# Substitutions in a nanobody against a TfoX N-terminal domain-containing protein

The target is a bacterial TfoX N-terminal domain-containing protein.

Target sequence: MSAKKTASAIPAAKLALYDRLLATDQGIERKGATIPYTSTNGKMFTYLSPTGDLRLRLPDEDRDAFMKKYRTKPVVQSDVVMKDWVGVPSALFARTAELKPYLAMSRAYAARLGTKKGPSATSSRPGRPPAARAPARRTTPSR

Starting nanobody, numbered sequentially rather than by an antibody scheme: EVQLVESGGGVVQPGGSLRLSCVASRINFRSSNFAWYRQTPGNQRDWLATIFGFGNTEYADSVKGRFTVSRDNAKNTVYLQMNSLRPEDTALYYCRDDYEGYWGQGTLVTVSS

The two are predicted to dock like this:
């Protein structure tokens, strides 16, 4: 009997919601025994907290938009704000279809992080991903 | 500000073993994930292994079963134990933090008869 995948502290209902969300993308495998998570090329893009709360890894602009839209906060771990990470409110965790595009965004972001090249002297900068909303975007830092 | 210093590289015969170290400073080590990469001339850095702050590990298929990543939180050090080394494992090996994405300077491993 293979039993080492499920963390003992995470509610079964929360794990079921997680599996439902992950099933929306056939290329994603749930990993971890104590802390369930997902990753690509060694870069984690989702995980469950010890109490079963979903955390997502998102690029800065999308993370900020997510926090504003869903009134949620960055992840803090050991008194460190975890760059790129945001908490998913419990009510939203149950809304799989609404989360699906964020899961896809998170996976794509992590894939870019895992393929980042070495020092700039040896790298070329191929075309950046298009900023699909670039013409209307005003994200200029006030400085 | 984050500093990562790799060591432990050297010359070894095929089938041999080496243990690499990566000492991290100016980072919250316990909450950070760390990864090992390697690079051959003219190629991108290939991901090999990750150790997460919560202790889980992951490996690329090319090294799974031969390499083991571990950490010692008291020494702020990540290790890569490399066994059953092959000539194709010859590369410059880097560690990298997952939080800010800093790289170490690398340590050279040569597997040669």
């Amino acid at each position: 009997m293979s039993a080492k995948k499920t963390a003992s502290a995470i509610p079964a209902a929360k794990l079921a919601l997680y599996d439902r969300l992950l099933a929306t993308d056939q290329g994603i495998e749930r990993k971890g025994a104590t802390i369930p998570y997902t990753s690509t090329n060694g870069k984690m893009f989702t995980y469950l907290s010890p109490t079963g709360d979903l955390r997502l890894r998102l690029p800065d602009e999308d993370r900020d938009a997510f926090m504003k839209k869903y009134r949620t906060k960055p992840v803090v771990q050991s008194d460190v704000v975890m760059k790129d990470w945001v908490g998913v409110p419990s009510a939203l965790f149950a809304r799989t279809a609404e989360l699906k595009p964020y899961l896809a965004m998170s996976r794509a972001y992590a894939a870019r992080l895992g393929t980042k090249k070495g020092p700039s002297a040896t790298s070329s900068r191929p075309g950046r991903p298009p900023a699909a909303r670039a013409p209307a975007r005003r994200t200029t830092p006030s400085r | 500000e984050v500093q990562l210093v790799e060591s432990g590289g050297g010359v070894v015969q095929p089938g041999g073993s080496l243990r690499l170290s990566c000492v991290a400073s100016r980072i919250n080590f316990r909450s950070s994930n760390f990864a090992w990469y390697r690079q051959t001339p003219g190629n991108q850095r290939d991901w090999l292994a990750t150790i997460f702050g919560f202790g889980n590990t992951e490996y690329a298929d090319s090294v799974k079963g031969r390499f083991t990543v571990s950490r010692d939180n008291a020494k702020n050090t990540v290790y890569l134990q490399m066994n059953s080394l092959r000539p194709e494992d010859t590369a410059l090996y880097y560690c990298r933090d997952d939080y800010e994405g800093y790289w170490g300077q690398g340590t050279l491993v040569t597997v040669s008869s």

Every structure and outcome here is a computed prediction, with no laboratory measurement behind it.

## Candidate 1: F54W

The starting design is the first parent. Its Phe54, in CDR2, rests against target Ile35, Tyr37 and Met44. The modeled complex suggests that F54W loosens binding relative to the parent.

Tryptophan's contacts are unknown because the complex cannot be placed reliably. Its larger ring may fit this hydrophobic patch poorly.

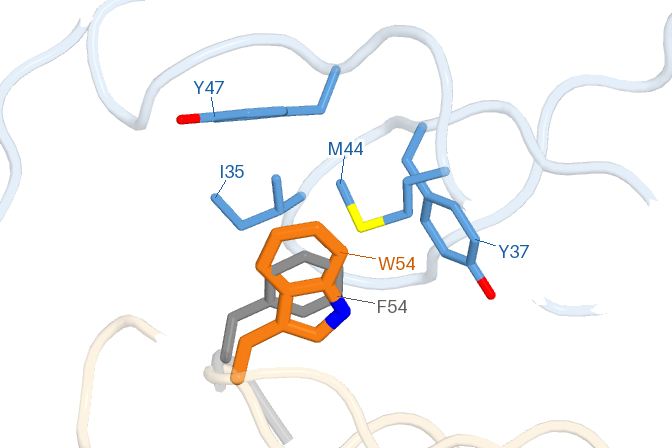
F54W, with the old side chain in gray, the new one in orange, and target Ile35, Tyr37, Met44 and Tyr47 in blue. These views use one predicted model apiece and draw its polar contacts as dashes; the text counts only contacts that most of the models share.

## Candidate 2: D98Y

Asp98 in CDR3 forms salt bridges with target Lys43 and Arg57, and its backbone hydrogen-bonds to Arg57. D98Y is predicted to render the binder far less potent at binding than the parent.

No dependable pose emerges. A likely cost is the loss of negative charge beside a basic patch.

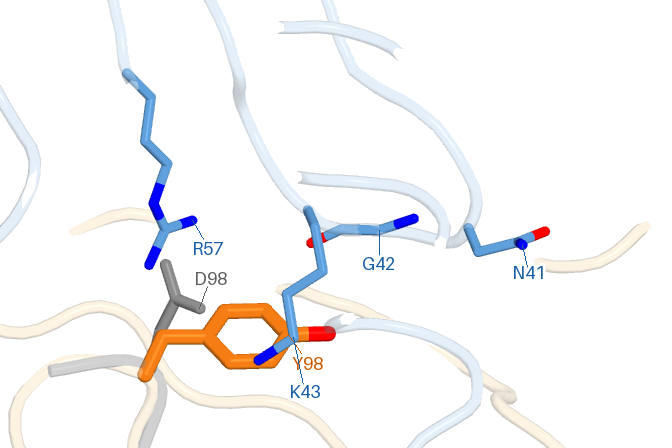
D98Y laid onto the parent's pose, near target Lys43 and Arg57.

## Candidate 3: F52I+F54R+Y99H

In CDR2, Phe52 and Phe54 both touch target Tyr37 and Met44. Tyr99 in CDR3 lies against target Val80 and Met82. Introducing F52I+F54R+Y99H sharply lowers predicted affinity.

The binding geometry is uncertain. Disrupting two hydrophobic patches at once could explain the drop, but no single substitution can be blamed.

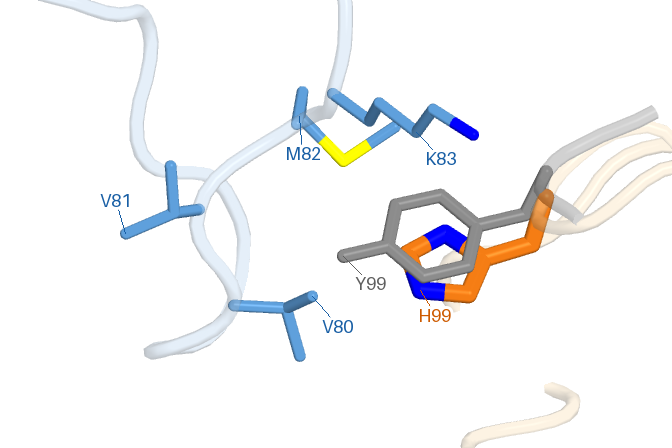
Y99H laid onto the parent's pose, beside target Val80, Val81, Met82 and Lys83.

## Candidate 4: R96K

Arg96 in CDR3 sits near target Lys43 and Lys116, which share its positive charge. After R96K, predicted binding deteriorates greatly.

There is no trustworthy pose, and the parent's contacts do not explain the loss. Since lysine keeps the charge, arginine's shape or hydrogen bonding may matter.

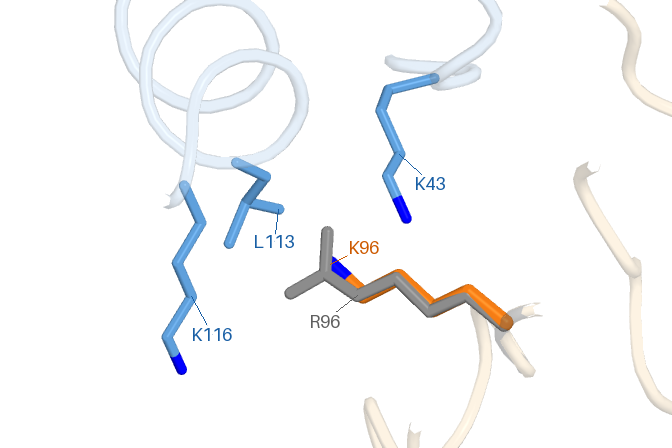
R96K laid onto the parent's pose, near target Lys43, Leu113 and Lys116.

## Candidate 5: Y99I

Besides touching target Val80 and Met82, binder Tyr99 hydrogen-bonds to the backbone of target Val81. The Y99I substitution greatly reduces predicted affinity.

The new contacts cannot be assigned. Isoleucine is hydrophobic but shorter, with no side-chain donor, so hydrophobicity alone seems insufficient here.

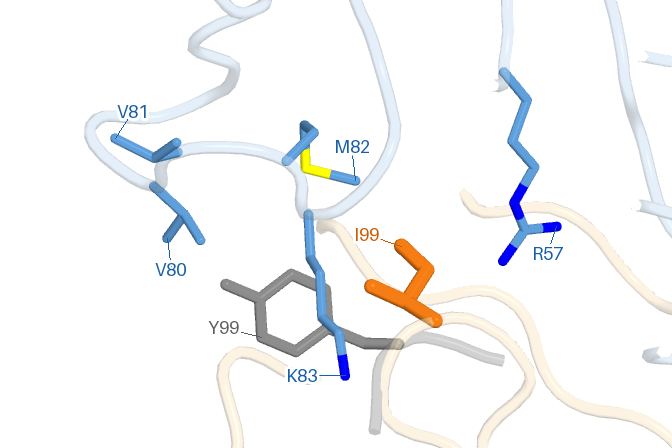
Y99I laid onto the parent's pose, beside target Val80, Val81 and Met82.

## Candidate 6: F52Y

Binder Phe52 presses its ring against target Tyr37 and Met44. The modeled complex suggests that F52Y loosens binding greatly versus the parent.

The model settles on no reliable arrangement. Tyrosine adds only a hydroxyl, which may crowd the site or become buried without a partner.

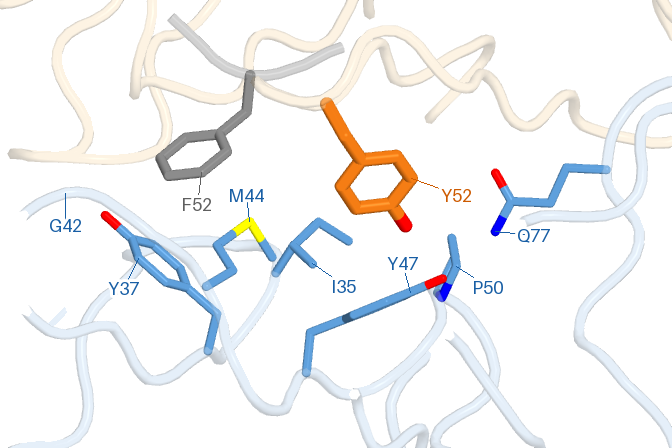
F52Y among target residues including Tyr37, Gly42 and Met44.

## Candidate 7: Y99F

This substitution keeps the ring of binder Tyr99 and removes the hydroxyl that bonds to target Val81. Y99F is expected to leave the binder far less potent at binding than the parent.

The pose is again uncertain. Together with Y99I, the result suggests that this parent needs a polar tip at position 99.

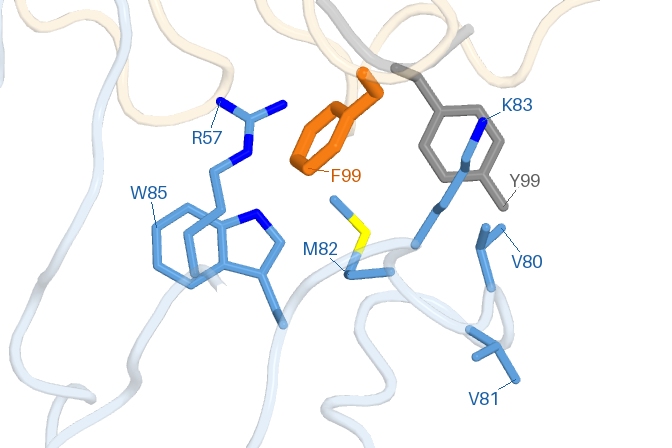
Y99F laid onto the parent's pose, near target Val80, Val81, Met82 and Trp85.

## Candidate 8: E58R

Glu58 in CDR2 makes a salt bridge with target Lys31 and hydrogen bonds with target Tyr37 and Ser39. Introducing E58R lowers computed affinity steeply.

No credible placement is found. Reversing the charge probably dismantles this polar network and repels the lysine.

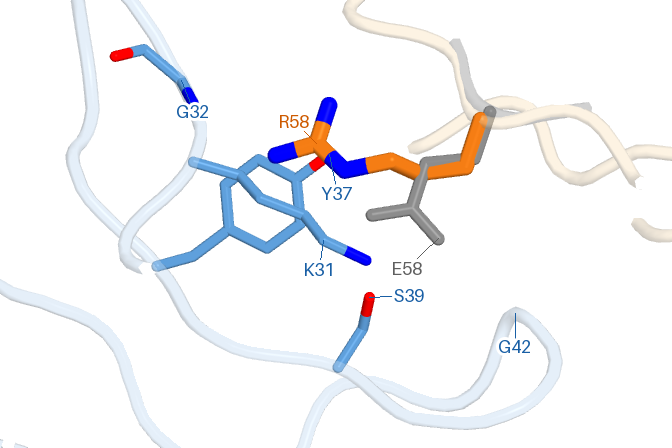
E58R laid onto the parent's pose, near target Lys31, Tyr37 and Ser39.

## Candidate 9: S31V

Ser31 in CDR1 only grazes target Gln77, Ser78 and Met82. Predicted binding improves after S31V, and this candidate becomes the parent.

The binder shifts, and valine settles against target Gln77, Val80 and Met82. A small branched hydrophobe probably fills space along this loop that serine leaves open.

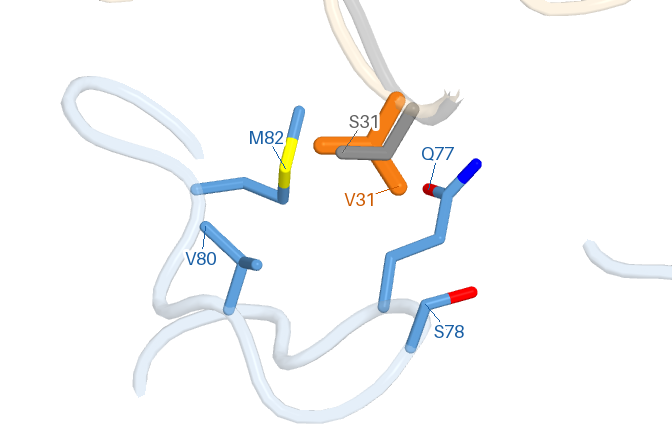
S31V beside target Gln77, Ser78, Val80 and Met82.

## Candidate 10: G53N

Gly53 in CDR2 has no consistent contact with the target. The G53N substitution enhances predicted affinity and joins S31V in the parent.

Asn53 merely brushes target Gln77, while the pose moves and binder Phe54 loses its packing with target Ile35 and Tyr47. These contacts do not account for the gain, though replacing a flexible glycine might alter the loop's preferred shape.

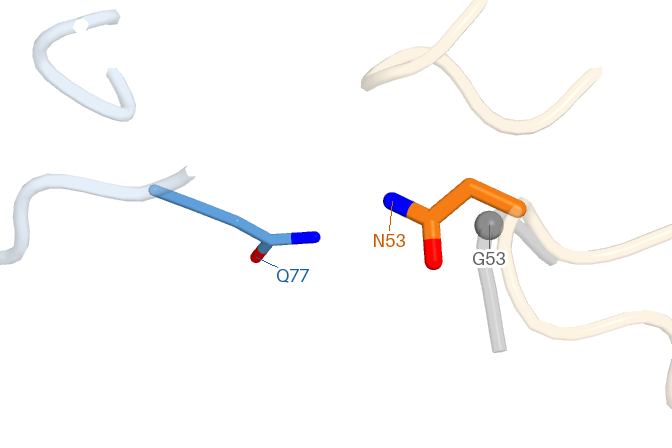
G53N beside target Gln77.

## Candidate 11: N28I

Asn28 in CDR1 leans on target Val80. The modeled complex suggests that N28I loosens binding greatly versus the parent.

Isoleucine still touches Val80. In the altered pose, binder Arg30 bonds to the backbone of target Ser78 and binder Phe54 regains target Ile35 and Tyr47, while the binder's framework Tyr37 leaves target Gly114. The contacts offer no clear cause, and they show that added interactions need not mean a better design.

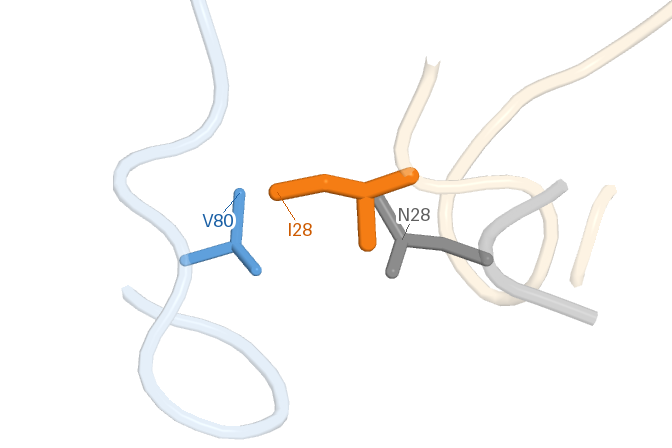
N28I beside target Val80.

## Candidate 12: N33D+N56P+Y99R

Asn33 in CDR1 has no stable target contact, and Asn56 in CDR2 skims target Gly32 and Tyr37. Binder Tyr99 lies along target Val80, Met82 and Lys83 and bonds to the Val81 backbone. N33D+N56P+Y99R is predicted to render the binder more potent at binding, and all three pass into the parent.

Asp33 still has no steady partner, Pro56 rests on target Tyr37, and Arg99 lies against target Met82. As the binder moves, its Val31 packs against target Gln77, its Asn53 hydrogen-bonds to that glutamine, and its Phe54 recovers target Ile35. Salt bridges from binder Asp98 to target Arg57 and binder Glu100 to target Lys83 disappear.

Proline may stiffen CDR2, and arginine, like tyrosine, is long with a polar tip, but no substitution can be credited alone. The bond to Val81 appears dispensable in this combination.

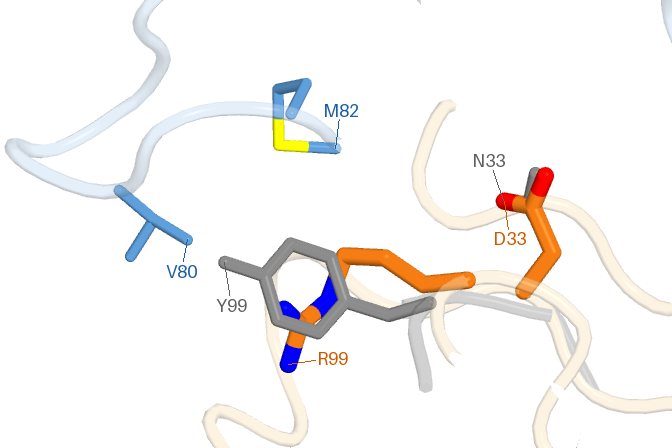
Y99R and N33D with target Val80 and Met82, the old binder laid onto the new pose.

## Candidate 13: R96G+D98W+Y102M

In CDR3, Arg96 now touches target Gly114, Asp98 pairs with target Lys43, and Tyr102 grazes target Ser120, Ala121 and Ser123. Introducing R96G+D98W+Y102M greatly lowers predicted affinity.

Trp98 meets Lys43 without a salt bridge, and Gly96 and Met102 hold no steady contacts. The pose changes, costing binder Tyr37 its hydrogen bond to Lys43 and binder Trp103 its contact with Gly114. The lost charge pair and a more flexible loop may both contribute.

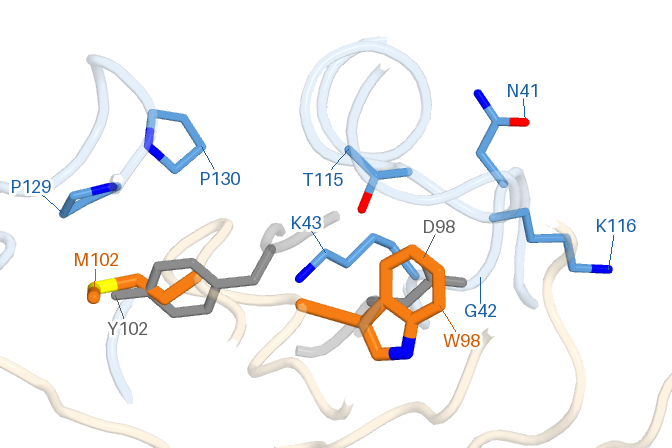
D98W and Y102M with target residues including Lys43, Thr115 and Lys116.

## Candidate 14: F54I

Binder Phe54 now covers target Ile35, Met44 and Tyr47. After F54I, modeled binding deteriorates relative to the parent.

Isoleucine reaches the same residues, but the binder repositions. Its Asn28, Val31 and Arg96 lose their packing with target Val80, Gln77 and Gly114, respectively, while its Phe52 gains target Lys43 and its Glu100 pairs with target Lys83. As tryptophan also fares worse, phenylalanine's size and flat shape may suit this patch.

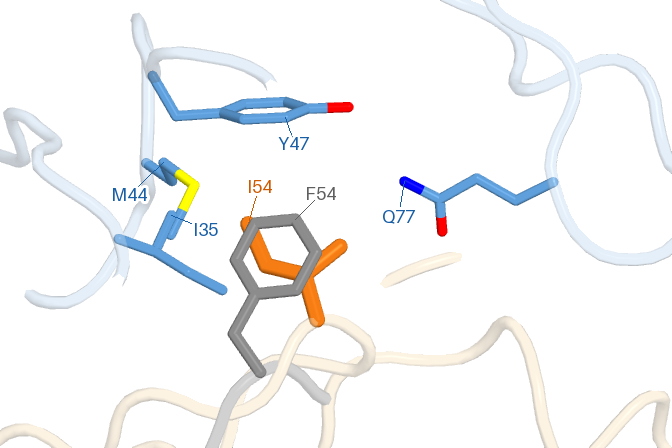
F54I beside target Ile35, Met44, Tyr47 and Gln77.

## Candidate 15: V31I+D98Y+Y102G

Binder Val31 contacts target Gln77, Val80 and Met82. In CDR3, Asp98 pairs with target Lys43, and Tyr102 lightly touches the target loop around Ala121. The V31I+D98Y+Y102G combination sharply reduces predicted affinity.

In a shifted pose, Ile31 keeps valine's partners and Gly102 has no lasting contact. Tyr98 retains the backbone bond to target Arg57 but cannot form the salt bridge. Binder Arg96 and Arg99 gain bonds to the target backbone, yet Arg96 leaves target Gly114. Lost charge at position 98 is a plausible cause, since D98Y alone is strongly unfavorable in the starting design, though the other substitutions may contribute.

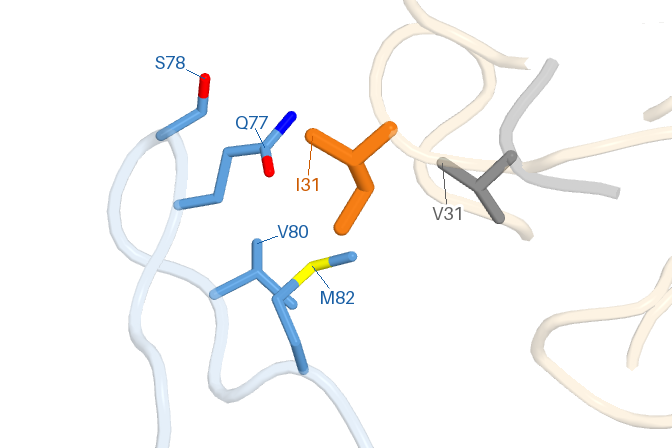
V31I beside target Gln77, Ser78, Val80 and Met82.

## The final design

Candidate 12 is the best overall. It carries S31V+N33D+G53N+N56P+Y99R and is predicted to bind far better than the start, with a confidently modeled interface.

Final sequence: EVQLVESGGGVVQPGGSLRLSCVASRINFRVSDFAWYRQTPGNQRDWLATIFNFGPTEYADSVKGRFTVSRDNAKNTVYLQMNSLRPEDTALYYCRDDREGYWGQGTLVTVSS

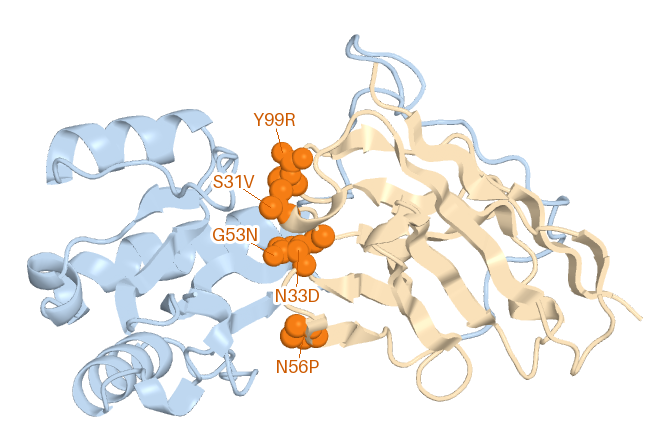
The whole final complex, with the target in pale blue, the binder in pale orange, and side chains that differ from the start as orange spheres.

## What this target wants from a binder

The predictions favor phenylalanine at binder positions 52 and 54, against the patch formed by target Ile35, Tyr37, Met44 and Tyr47. They also favor acidic side chains facing the target's lysines, with binder Glu58 at Lys31 and binder Asp98 at Lys43.

Along the target loop from Gln77 to Met82, they favor a small hydrophobe, valine, at binder position 31 and asparagine at 28 and 53. Position 99 seems to need a long side chain with a polar tip: tyrosine, or arginine when accompanied by Asp33 and Pro56. Arginine is preferred at 96 despite the nearby positive charge.

The predictions argue against resizing either phenylalanine, reversing the charge at 58, placing an aromatic residue at 98, or making 28 or 99 purely hydrophobic. Even conservative substitutions deserve caution, since F52Y, R96K and Y99F each carry a large predicted cost.